Target, UniProt C3MJB8 (residues cited without a prefix): MRIKNKIKKRIIELIELAYITARKGDLELAREYIKLAEMYSRKGRIKIPLKYKRMFCRKCYTPLITGVTERRRIRSKILIRTCLICNWQRRYVLSRNKGSNKEN

Starting antibody Fv (heavy chain H: and light chain L:, each numbered sequentially): VH: EVQLLESGGDLVQPGGSLRLSCAASGFTFSDYAMSWVRQAPGKGLEWVSAISGSGYSTNYADSVKGRFTISRDNSQNTLYLQMNSLRVEDTAVYICAREDYDFWSGYYYFDHWGQGTLVTVSS VL: DIQMTQSPSSLSASVGDRVTITCRASQSISSYLAWFQQKPGKAPKSLIYAASSRQSKVPTQFSGSGSGTDFTLTISSLQPEDFATYYCQQYYSTPLTFGGGTKVEIK

Structure prediction before any mutation:
């Protein structure tokens, strides 16, 4: 139990660090932090929380920075996120409840 | 409604220490990154420190690194700033600010500010 | 560190005037630029995020534009309650930094 909590903390720390590192322009180092977080997740059998999974490209492991490393388009309640490094796309159907969470 | 209420500002001598608190209510505190911003009398705004919603990532302005420690207690909905080795130039109103995230746009922004608490460091 | 240069430092205007305030970043910040309004003795109020997105309940006379290094806040028709000091702020990378402020005064 305590060891799993430490590993989960390390995963989250690495993903947060990767995002900061990418915003300072070092995408190579940022990808290495994401790869390390993924390794801890696999070896520890600890799922990365959805919030953090959405912070990086699942194909090339680049942290997704809106307007810099990713492009966003919204069409008919569908958000389309495109990684500008490898062109990987992901589609999200956004609901009224998700918008409400932002305002609460 | 979202509320941020700072406390702990006081008059202290140079070299002294002080801990500021920001009590949060009306929202799920752990979902939001938080910052401290300060404003010296008659001057502009200066960012001091930020902490992620998880509490795992912290950042500091160079002027306060090594002297100030930002922290949060997500079970008590409270943000803290421990200020050590205070200097006259730390005199300011200290304001806590909540950072929101808009998943549709992918951008973060400060959307709520507290009233501030005055810290005076007299030589 | 990213330096924010805001101009003018002050201006005088009349109710109904169009007011333009500029902010320049020392390096690209994409659209990670916010605008704040502050009245004497009060906390800042958030106006604009992401360079051009208006915060909820912010009146429509406020608009923001720009990307990269050059940004503008426009007040299309100045109202009596809009006399205040305005700050830009980059939030692209730490340390987060503010412009020096623009005081908008009644003529």
């Amino acid at each position: 139990m305590r060891i799993k909590n430490k590993i989960k903390k390390r995963i989250i720390e690495l993903i947060e660090l990767a995002y900061i590192t990418a915003r300072k322009g070092d995408l190579e180092l940022a990808r290495e932090y994401i790869k390390l977080a993924e390794m801890y997740s696999r070896k520890g059998r600890i799922k990365i929380p959805l919030k953090y999974k959405r912070m990086f490209c699942r194909k090339c492991y680049t942290p997704l920075i809106t307007g810099v490393t990713e492009r966003r388009r919204i069409r008919s309640k569908i958000l389309i996120r495109t990684c500008l490094i490898c062109n990987w796309q992901r589609r999200y159907v956004l609901s009224r409840n998700k918008g409400s969470n932002k305002e609460n | 409604e979202v509320q941020l209420l700072e406390s702990g500002g006081d008059l202290v001598q140079p070299g002294g220490s002080l801990r500021l608190s920001c009590a949060a209510s009306g929202f799920t505190f752990s979902d939001y990154a938080m910052s401290w911003v300060r404003q010296a009398p008659g001057k502009g705004l200066e960012w001091v420190s930020a902490i992620s919603g998880s509490g795992y990532s912290t950042n500091y302005a160079d002027s306060v690194k090594g002297r100030f420690t930002i922290s949060r207690d997500n079970s008590q909905n409270t943000l803290y700033l421990q200020m050590n080795s205070l200097r006259v130039e730390d005199t300011a109103v200290y304001i806590c600010a909540r950072e929101d995230y808009d998943f549709w746009s992918g951008y973060y922004y400060f959307d709520h500010w507290g009233q501030g608490t005055l810290v005076t460091v007299s030589s | 560190d990213i330096q924010m240069t805001q101009s003018p430092s002050s201006l005088s205007a009349s109710v109904g005037d169009r007011v333009t305030i500029t902010c320049r970043a020392s390096q690209s910040i994409s659209s990670y630029l916010a605008w704040f309004q502050q009245k004497p003795g009060k906390a800042p109020k958030s106006l604009i995020y992401a360079a051009s997105s208006r915060q909820s309940k912010v009146p429509t006379q406020f608009s923001g534009s720009g990307s990269g290094t050059d940004f503008t806040l426009t007040i299309s028709s100045l109202q009596p309650e809009d006399f205040a000091t305005y700050y830009c702020q980059q939030y692209y990378s730490t340390p987060l930094t503010f412009g020096g402020g623009t005081k908008v005064e009644i003529k």

All structures were computed, and each reported effect rests on a predicted interface rather than a measurement.

Round 1 tested H:Asp102Met + H:Tyr107Gln on the starting design, the first parent. H:Asp102 had no stable target contact, whereas H:Tyr107 lay against Thr66. Predicted affinity for the target worsened sharply, and the parent was kept. The mutant could not be placed on the target with confidence, so its contacts were unknown. Losing the ring against Thr66 or disturbing the loop that carried both residues could have been responsible.

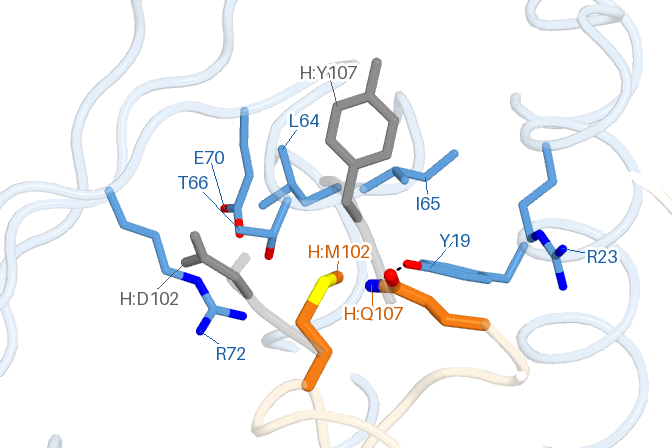
H:Asp102Met + H:Tyr107Gln near Tyr19, Thr66 and Arg72, with the parent overlaid on the new pose, old side chains in gray, new ones in orange and target residues in blue. Here and below, any dashes link polar atoms that lie close in one sampled model; the text follows the consensus of the predictions, so the two can differ.

Round 2 combined H:Ala50Trp + H:Asn59Asp + L:Ala50Tyr + L:Tyr91Ser. Neither alanine engaged the target, H:Asn59 grazed Ile20, and the L:Tyr91 backbone hydrogen-bonded to Arg23. Bearing these mutations, the binder was predicted to bind more strongly and became the parent. H:Trp50 packed against Ile20, H:Asp59 lightly contacted Lys24, L:Ser91 kept the backbone bond, and L:Tyr50 found no lasting partner. Covering the hydrophobic Ile20 with a ring plausibly helped, although no mutation was tested alone.

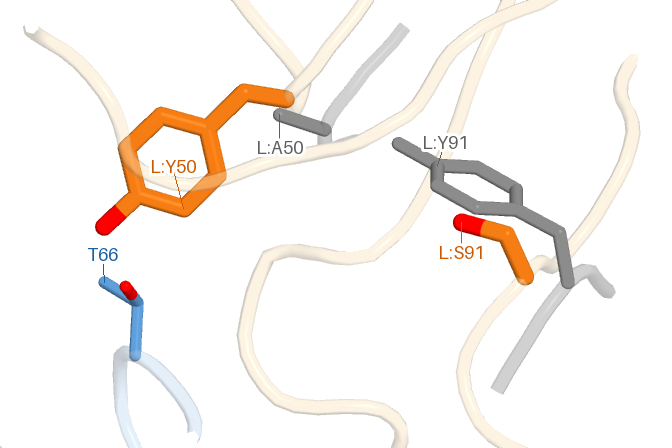
L:Tyr91Ser + L:Ala50Tyr, shown with Thr66.

Round 3 introduced H:Trp50Tyr + L:Tyr50Ala, replacing the tryptophan on Ile20 and a light-chain tyrosine without stable contacts. Here the pair raised predicted binding and was carried forward. H:Tyr50 still covered Ile20, and L:Ala50 remained unengaged. Either ring could evidently serve at Ile20, but the contacts did not explain the gain.

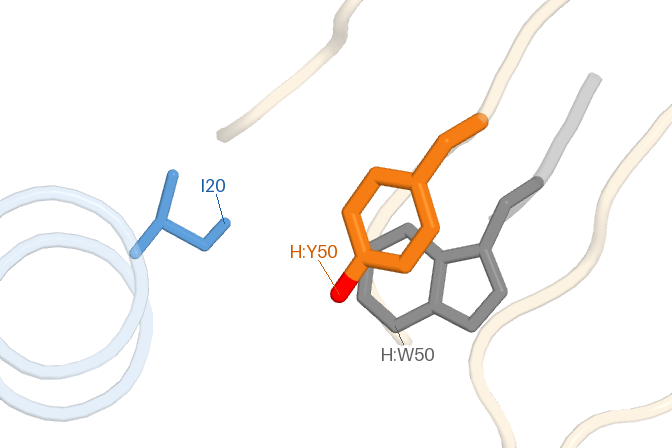
H:Trp50Tyr, shown with Ile20.

Round 4 tested H:Tyr50Trp + H:Ser54Lys. H:Tyr50 rested on Ile20, and H:Ser54 hydrogen-bonded to Glu16 through both backbone and side chain. Computed affinity worsened, and the parent was retained. H:Trp50 made no consistent contact, and H:Lys54 only brushed Tyr52 instead of pairing with Glu16. Neighboring contacts shifted: H:Ser57 gained a bond to Glu16, while H:Asp31 lost one to Lys51. The long lysine probably could not reproduce the close hydrogen bonding of serine, despite its complementary charge.

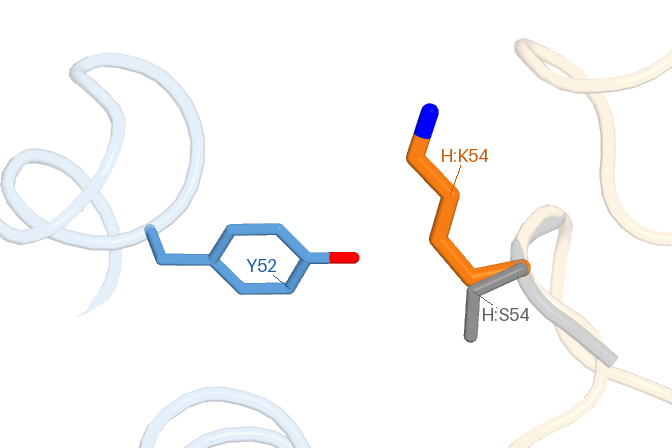
H:Ser54Lys, shown with Tyr52 and with the parent overlaid on the new pose.

Round 5 paired H:Tyr32His + H:Tyr50Trp. H:Tyr32 had no regular partner, and H:Tyr50 contacted Ile20. With these substitutions, the binder was predicted to bind slightly more strongly and became the parent. H:His32 was also unengaged, while H:Trp50 this time packed against Ile20. The contacts offered no clear reason for the small gain, but the tolerance of tryptophan pointed to lysine as the likelier liability in round 4.

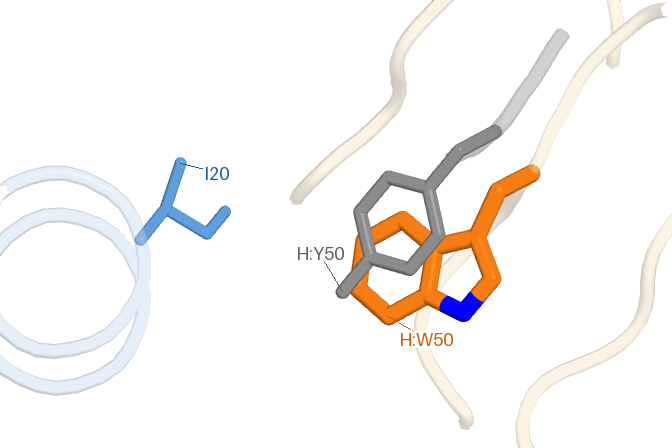
H:Tyr50Trp, shown with Ile20.

Round 6 introduced H:His32Tyr + H:Tyr56Trp. The histidine lacked stable contacts, whereas H:Tyr56 lay across Lys9, Ile12 and Glu13 on a target helix. Here the mutations kept modelled binding about steady and were not adopted. H:Tyr32 stayed unengaged, and H:Trp56 packed only against Glu13. The contacts with Lys9 and Ile12 therefore seemed to matter little, or the larger ring made up for them.

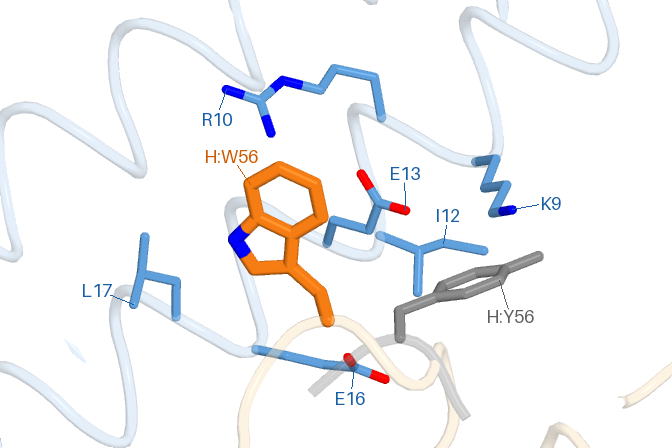
H:Tyr56Trp, shown with Lys9, Ile12, Glu13 and Glu16.

Round 7 tested H:His32Tyr + L:Ser31Asp, at two positions without persistent target contacts. Predicted affinity was essentially maintained, and the parent stayed. H:Tyr32 now packed against Lys102 and hydrogen-bonded to it, while L:Asp31 found no partner. H:Phe103 also gained contacts with Gly99, and H:Trp104 with Val93. Gly99 and Lys102 lay in the target's polar C-terminal tail, whose likely flexibility may have limited the value of touching them.

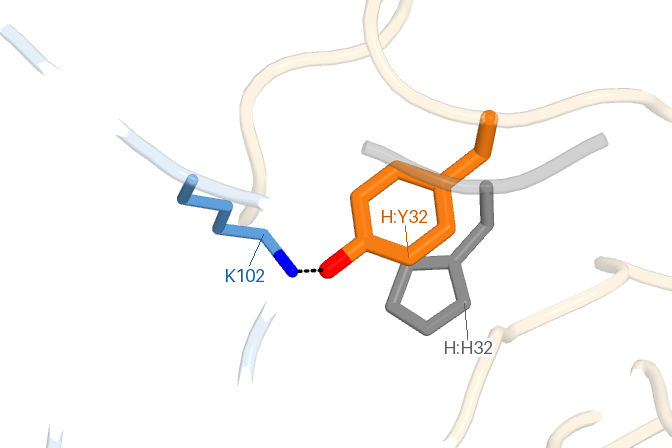
H:His32Tyr, shown with Lys102.

Round 8 combined H:His32Tyr + H:Tyr107Phe, changing the unengaged histidine and the tyrosine on Thr66. Bearing both, the binder had roughly unchanged predicted strength and did not replace the parent. H:Tyr32 again reached Lys102, and H:Phe107 preserved the packing against Thr66. This suggested that the ring supplied that contact and the hydroxyl was dispensable.

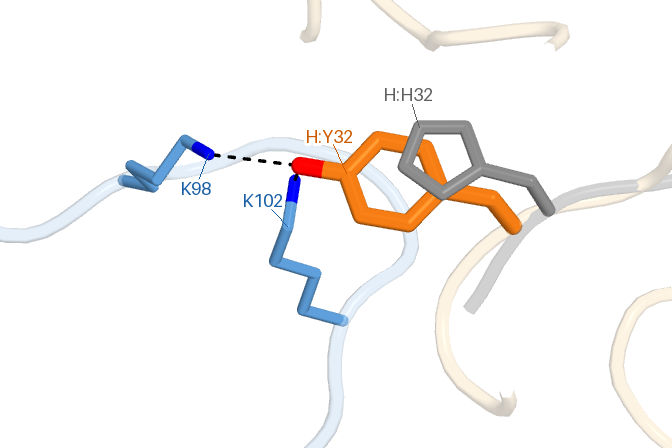
H:His32Tyr, shown with Lys98 and Lys102.

Round 9 introduced H:His32Tyr + H:Asp59Glu + L:Ser30Arg. H:His32 had no partner, H:Asp59 formed a salt bridge with Lys24, and L:Ser30 skimmed Thr66 and Gly67. Here the mutations raised predicted binding, and all three were carried forward. H:Tyr32 made no stable contact, and H:Glu59 kept the salt bridge. L:Arg30 hydrogen-bonded to the Gly67 backbone and lay along Gly67 and Val68, although L:Tyr32 lost its packing against Thr66. The longer glutamate may have reached Lys24 more comfortably, and arginine may have secured the target loop, but their contributions were not separated.

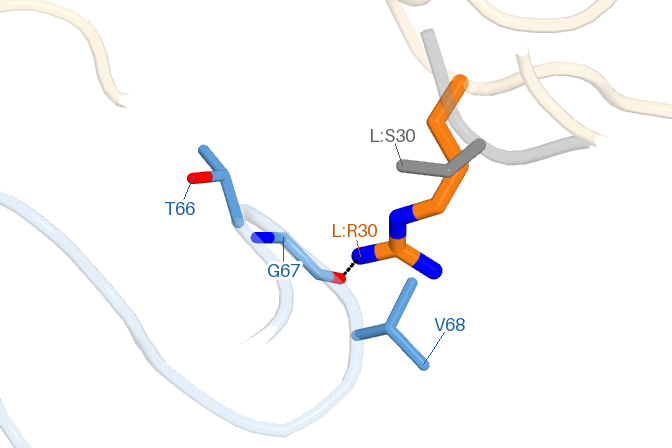
L:Ser30Arg, shown with Thr66, Gly67 and Val68.

Round 10 tested H:Glu59Asp + H:Tyr109Ser + L:Arg30Ser. H:Glu59 paired with Lys24, H:Tyr109 had no regular target contact, and L:Arg30 held Gly67 and Val68. Computed affinity worsened, and the parent was kept. H:Asp59 retained the salt bridge, H:Ser109 was unengaged, and L:Ser30 merely grazed the loop. The backbone bonds from H:Asp31 to Lys51 and from H:Ser54 to Glu16 disappeared. The two reversions could have accounted for the decline, as could a loss of internal support from H:Tyr109.

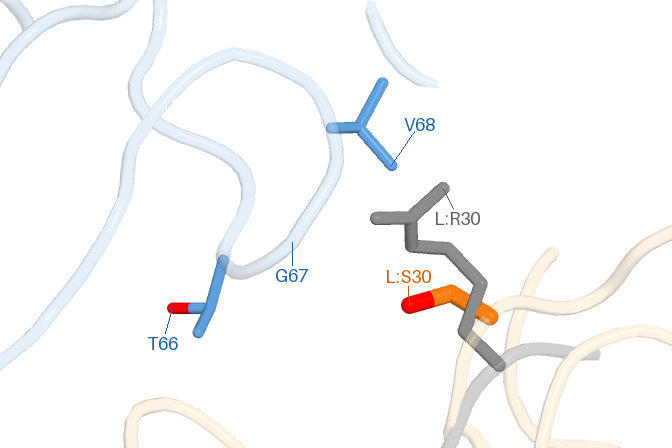
L:Arg30Ser, shown with Thr66, Gly67 and Val68.

Round 11 combined H:Ser54Tyr + H:Glu59Asp + L:Arg30Ser, replacing the serine bonded to Glu16, the glutamate paired with Lys24 and the arginine on Gly67 and Val68. With these substitutions, the binder was predicted to bind far less strongly and was set aside. H:Tyr54 packed against Ile12 and Tyr52 without bonding to Glu16, H:Asp59 lost Lys24, and L:Ser30 scarcely reached Gly67. As in round 4, a large residue at H:54 gave up the Glu16 bonds, and the new packing apparently could not compensate.

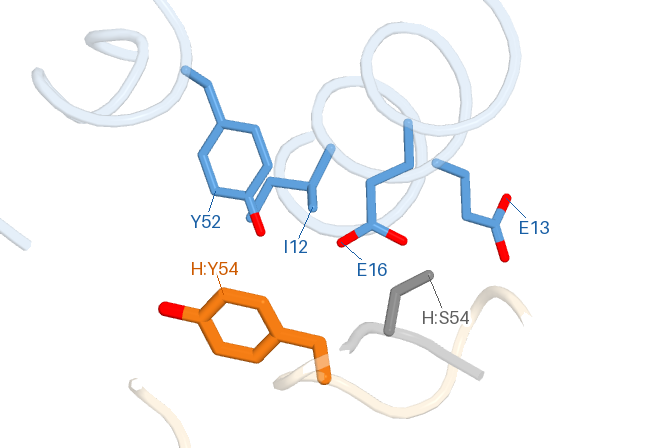
H:Ser54Tyr, shown with Ile12, Glu13, Glu16 and Tyr52.

Round 12 introduced H:Asp31Trp + H:Glu59Asp + L:Arg30Ser. The H:Asp31 backbone bonded to Lys51, while the other two residues engaged Lys24 and the Gly67 loop. Here the mutations lowered modelled binding, leaving the parent in place. H:Trp31 kept the backbone bond and joined H:Tyr32 and H:Asp100 in new contacts with Lys102. H:Asp59 still paired with Lys24, but L:Ser30 had no stable contact. Engaging the tail again seemed to offer little, and it did not offset the reversions.

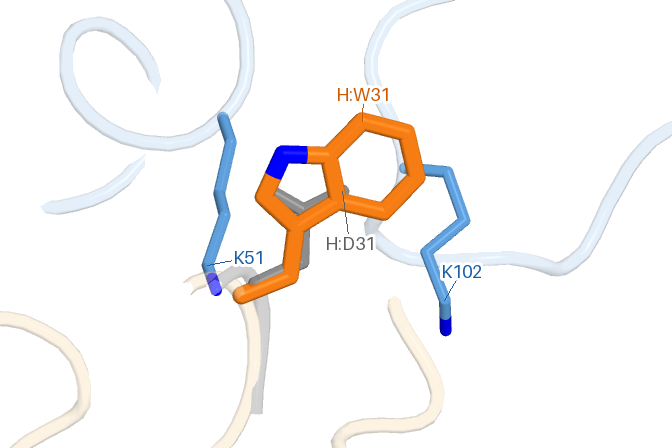
H:Asp31Trp, shown with Lys51 and Lys102.

Round 13 tested H:Ser57Thr + H:Glu59Asp + L:Arg30Ser. H:Ser57 lightly touched Glu16, Leu17 and Ile20, H:Glu59 paired with Lys24, and L:Arg30 lay on Gly67 and Val68. Predicted affinity worsened, and the parent was retained. H:Thr57 hydrogen-bonded to Glu16 and packed against it and Ile20, H:Asp59 kept its bridge, and L:Ser30 only brushed the loop. Meanwhile, H:Ser52 lost its packing against Glu16, and H:Ser54 and H:Asp31 lost their backbone bonds. The same losses had appeared in round 10, so they may have reflected the shared reversions more than the threonine.

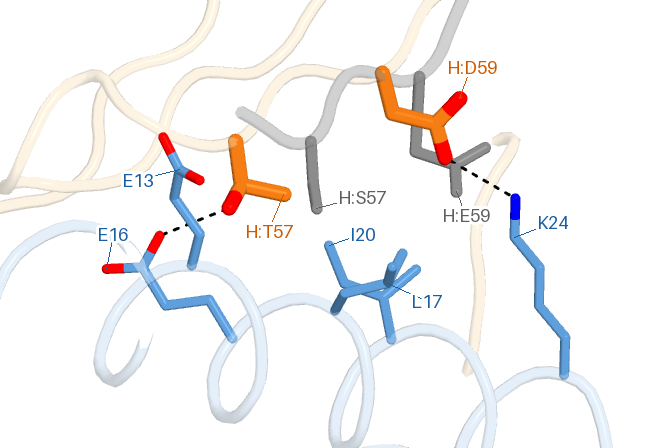
H:Ser57Thr + H:Glu59Asp, shown with Glu16, Leu17, Ile20 and Lys24.

Round 14 paired H:Ser105His + L:Arg30Ser. H:Ser105 grazed Thr66 and Arg72, and L:Arg30 held Gly67 and Val68. Bearing these mutations, the binder was predicted to bind about as strongly as the parent, which was kept. H:His105 added only a glancing contact with Ile74, L:Ser30 was unengaged, and H:Trp104 gained packing against Ile78. Either the changes around H:His105 compensated for the arginine, or the retained H:Glu59 was the more important mutation from round 9.

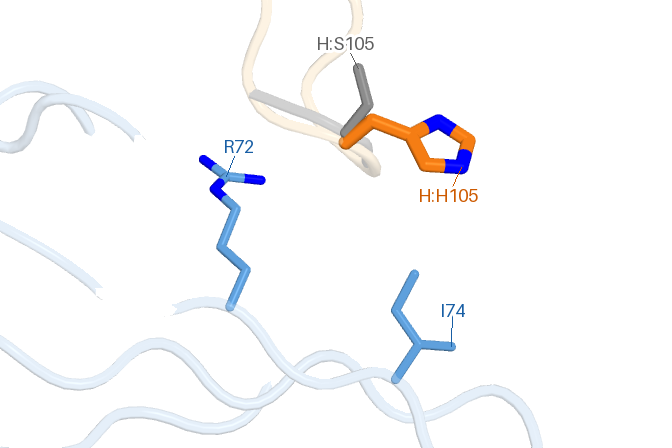
H:Ser105His, shown with Arg72 and Ile74.

The best design came from round 9 and carried H:Ala50Trp + H:Asn59Glu + L:Ser30Arg + L:Tyr91Ser relative to the start. Its interface was modelled with confidence, and its predicted binding was far stronger than that of the starting design.

Final design: VH: EVQLLESGGDLVQPGGSLRLSCAASGFTFSDYAMSWVRQAPGKGLEWVSWISGSGYSTEYADSVKGRFTISRDNSQNTLYLQMNSLRVEDTAVYICAREDYDFWSGYYYFDHWGQGTLVTVSS VL: DIQMTQSPSSLSASVGDRVTITCRASQSIRSYLAWFQQKPGKAPKSLIYAASSRQSKVPTQFSGSGSGTDFTLTISSLQPEDFATYYCQQSYSTPLTFGGGTKVEIK

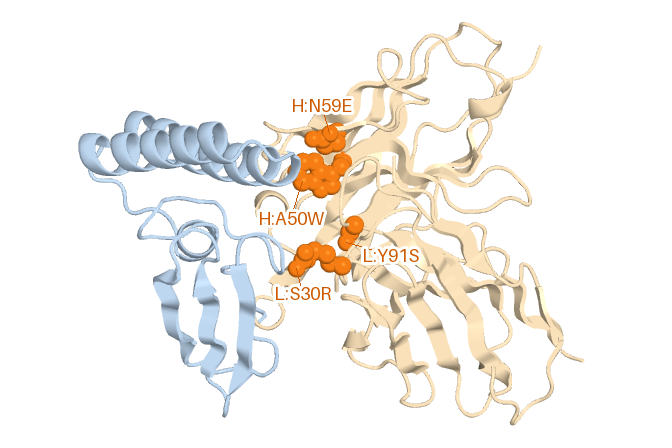
The final complex, with the target in pale blue, the binder in pale orange and side chains that differ from the start as orange spheres.

Along the target helix spanning Glu16 to Lys24, the predictions favored small hydroxyl side chains at H:52 and H:54 for Glu16, tryptophan or tyrosine at H:50 for Ile20, and an acid at H:59, probably glutamate, for Lys24. A second patch was held by aromatic residues that were never varied: H:Tyr101, H:Phe103 and H:Trp104 all hydrogen-bonded to Arg72, the latter two through their backbones while their rings covered residues including Ile74, Leu79, Tyr92 and Leu94. The loop from Thr66 to Val68 suited a ring at H:107 and, less certainly, arginine at L:30. Arg23 was bound by the backbones of L:91 and L:92, with serine sufficing at L:91. The predictions disfavored designs with bulky residues at H:54, with H:Asp102Met + H:Tyr107Gln, or with H:Glu59 and L:Arg30 shortened together, and they gave no evident reward for added contacts with the C-terminal tail.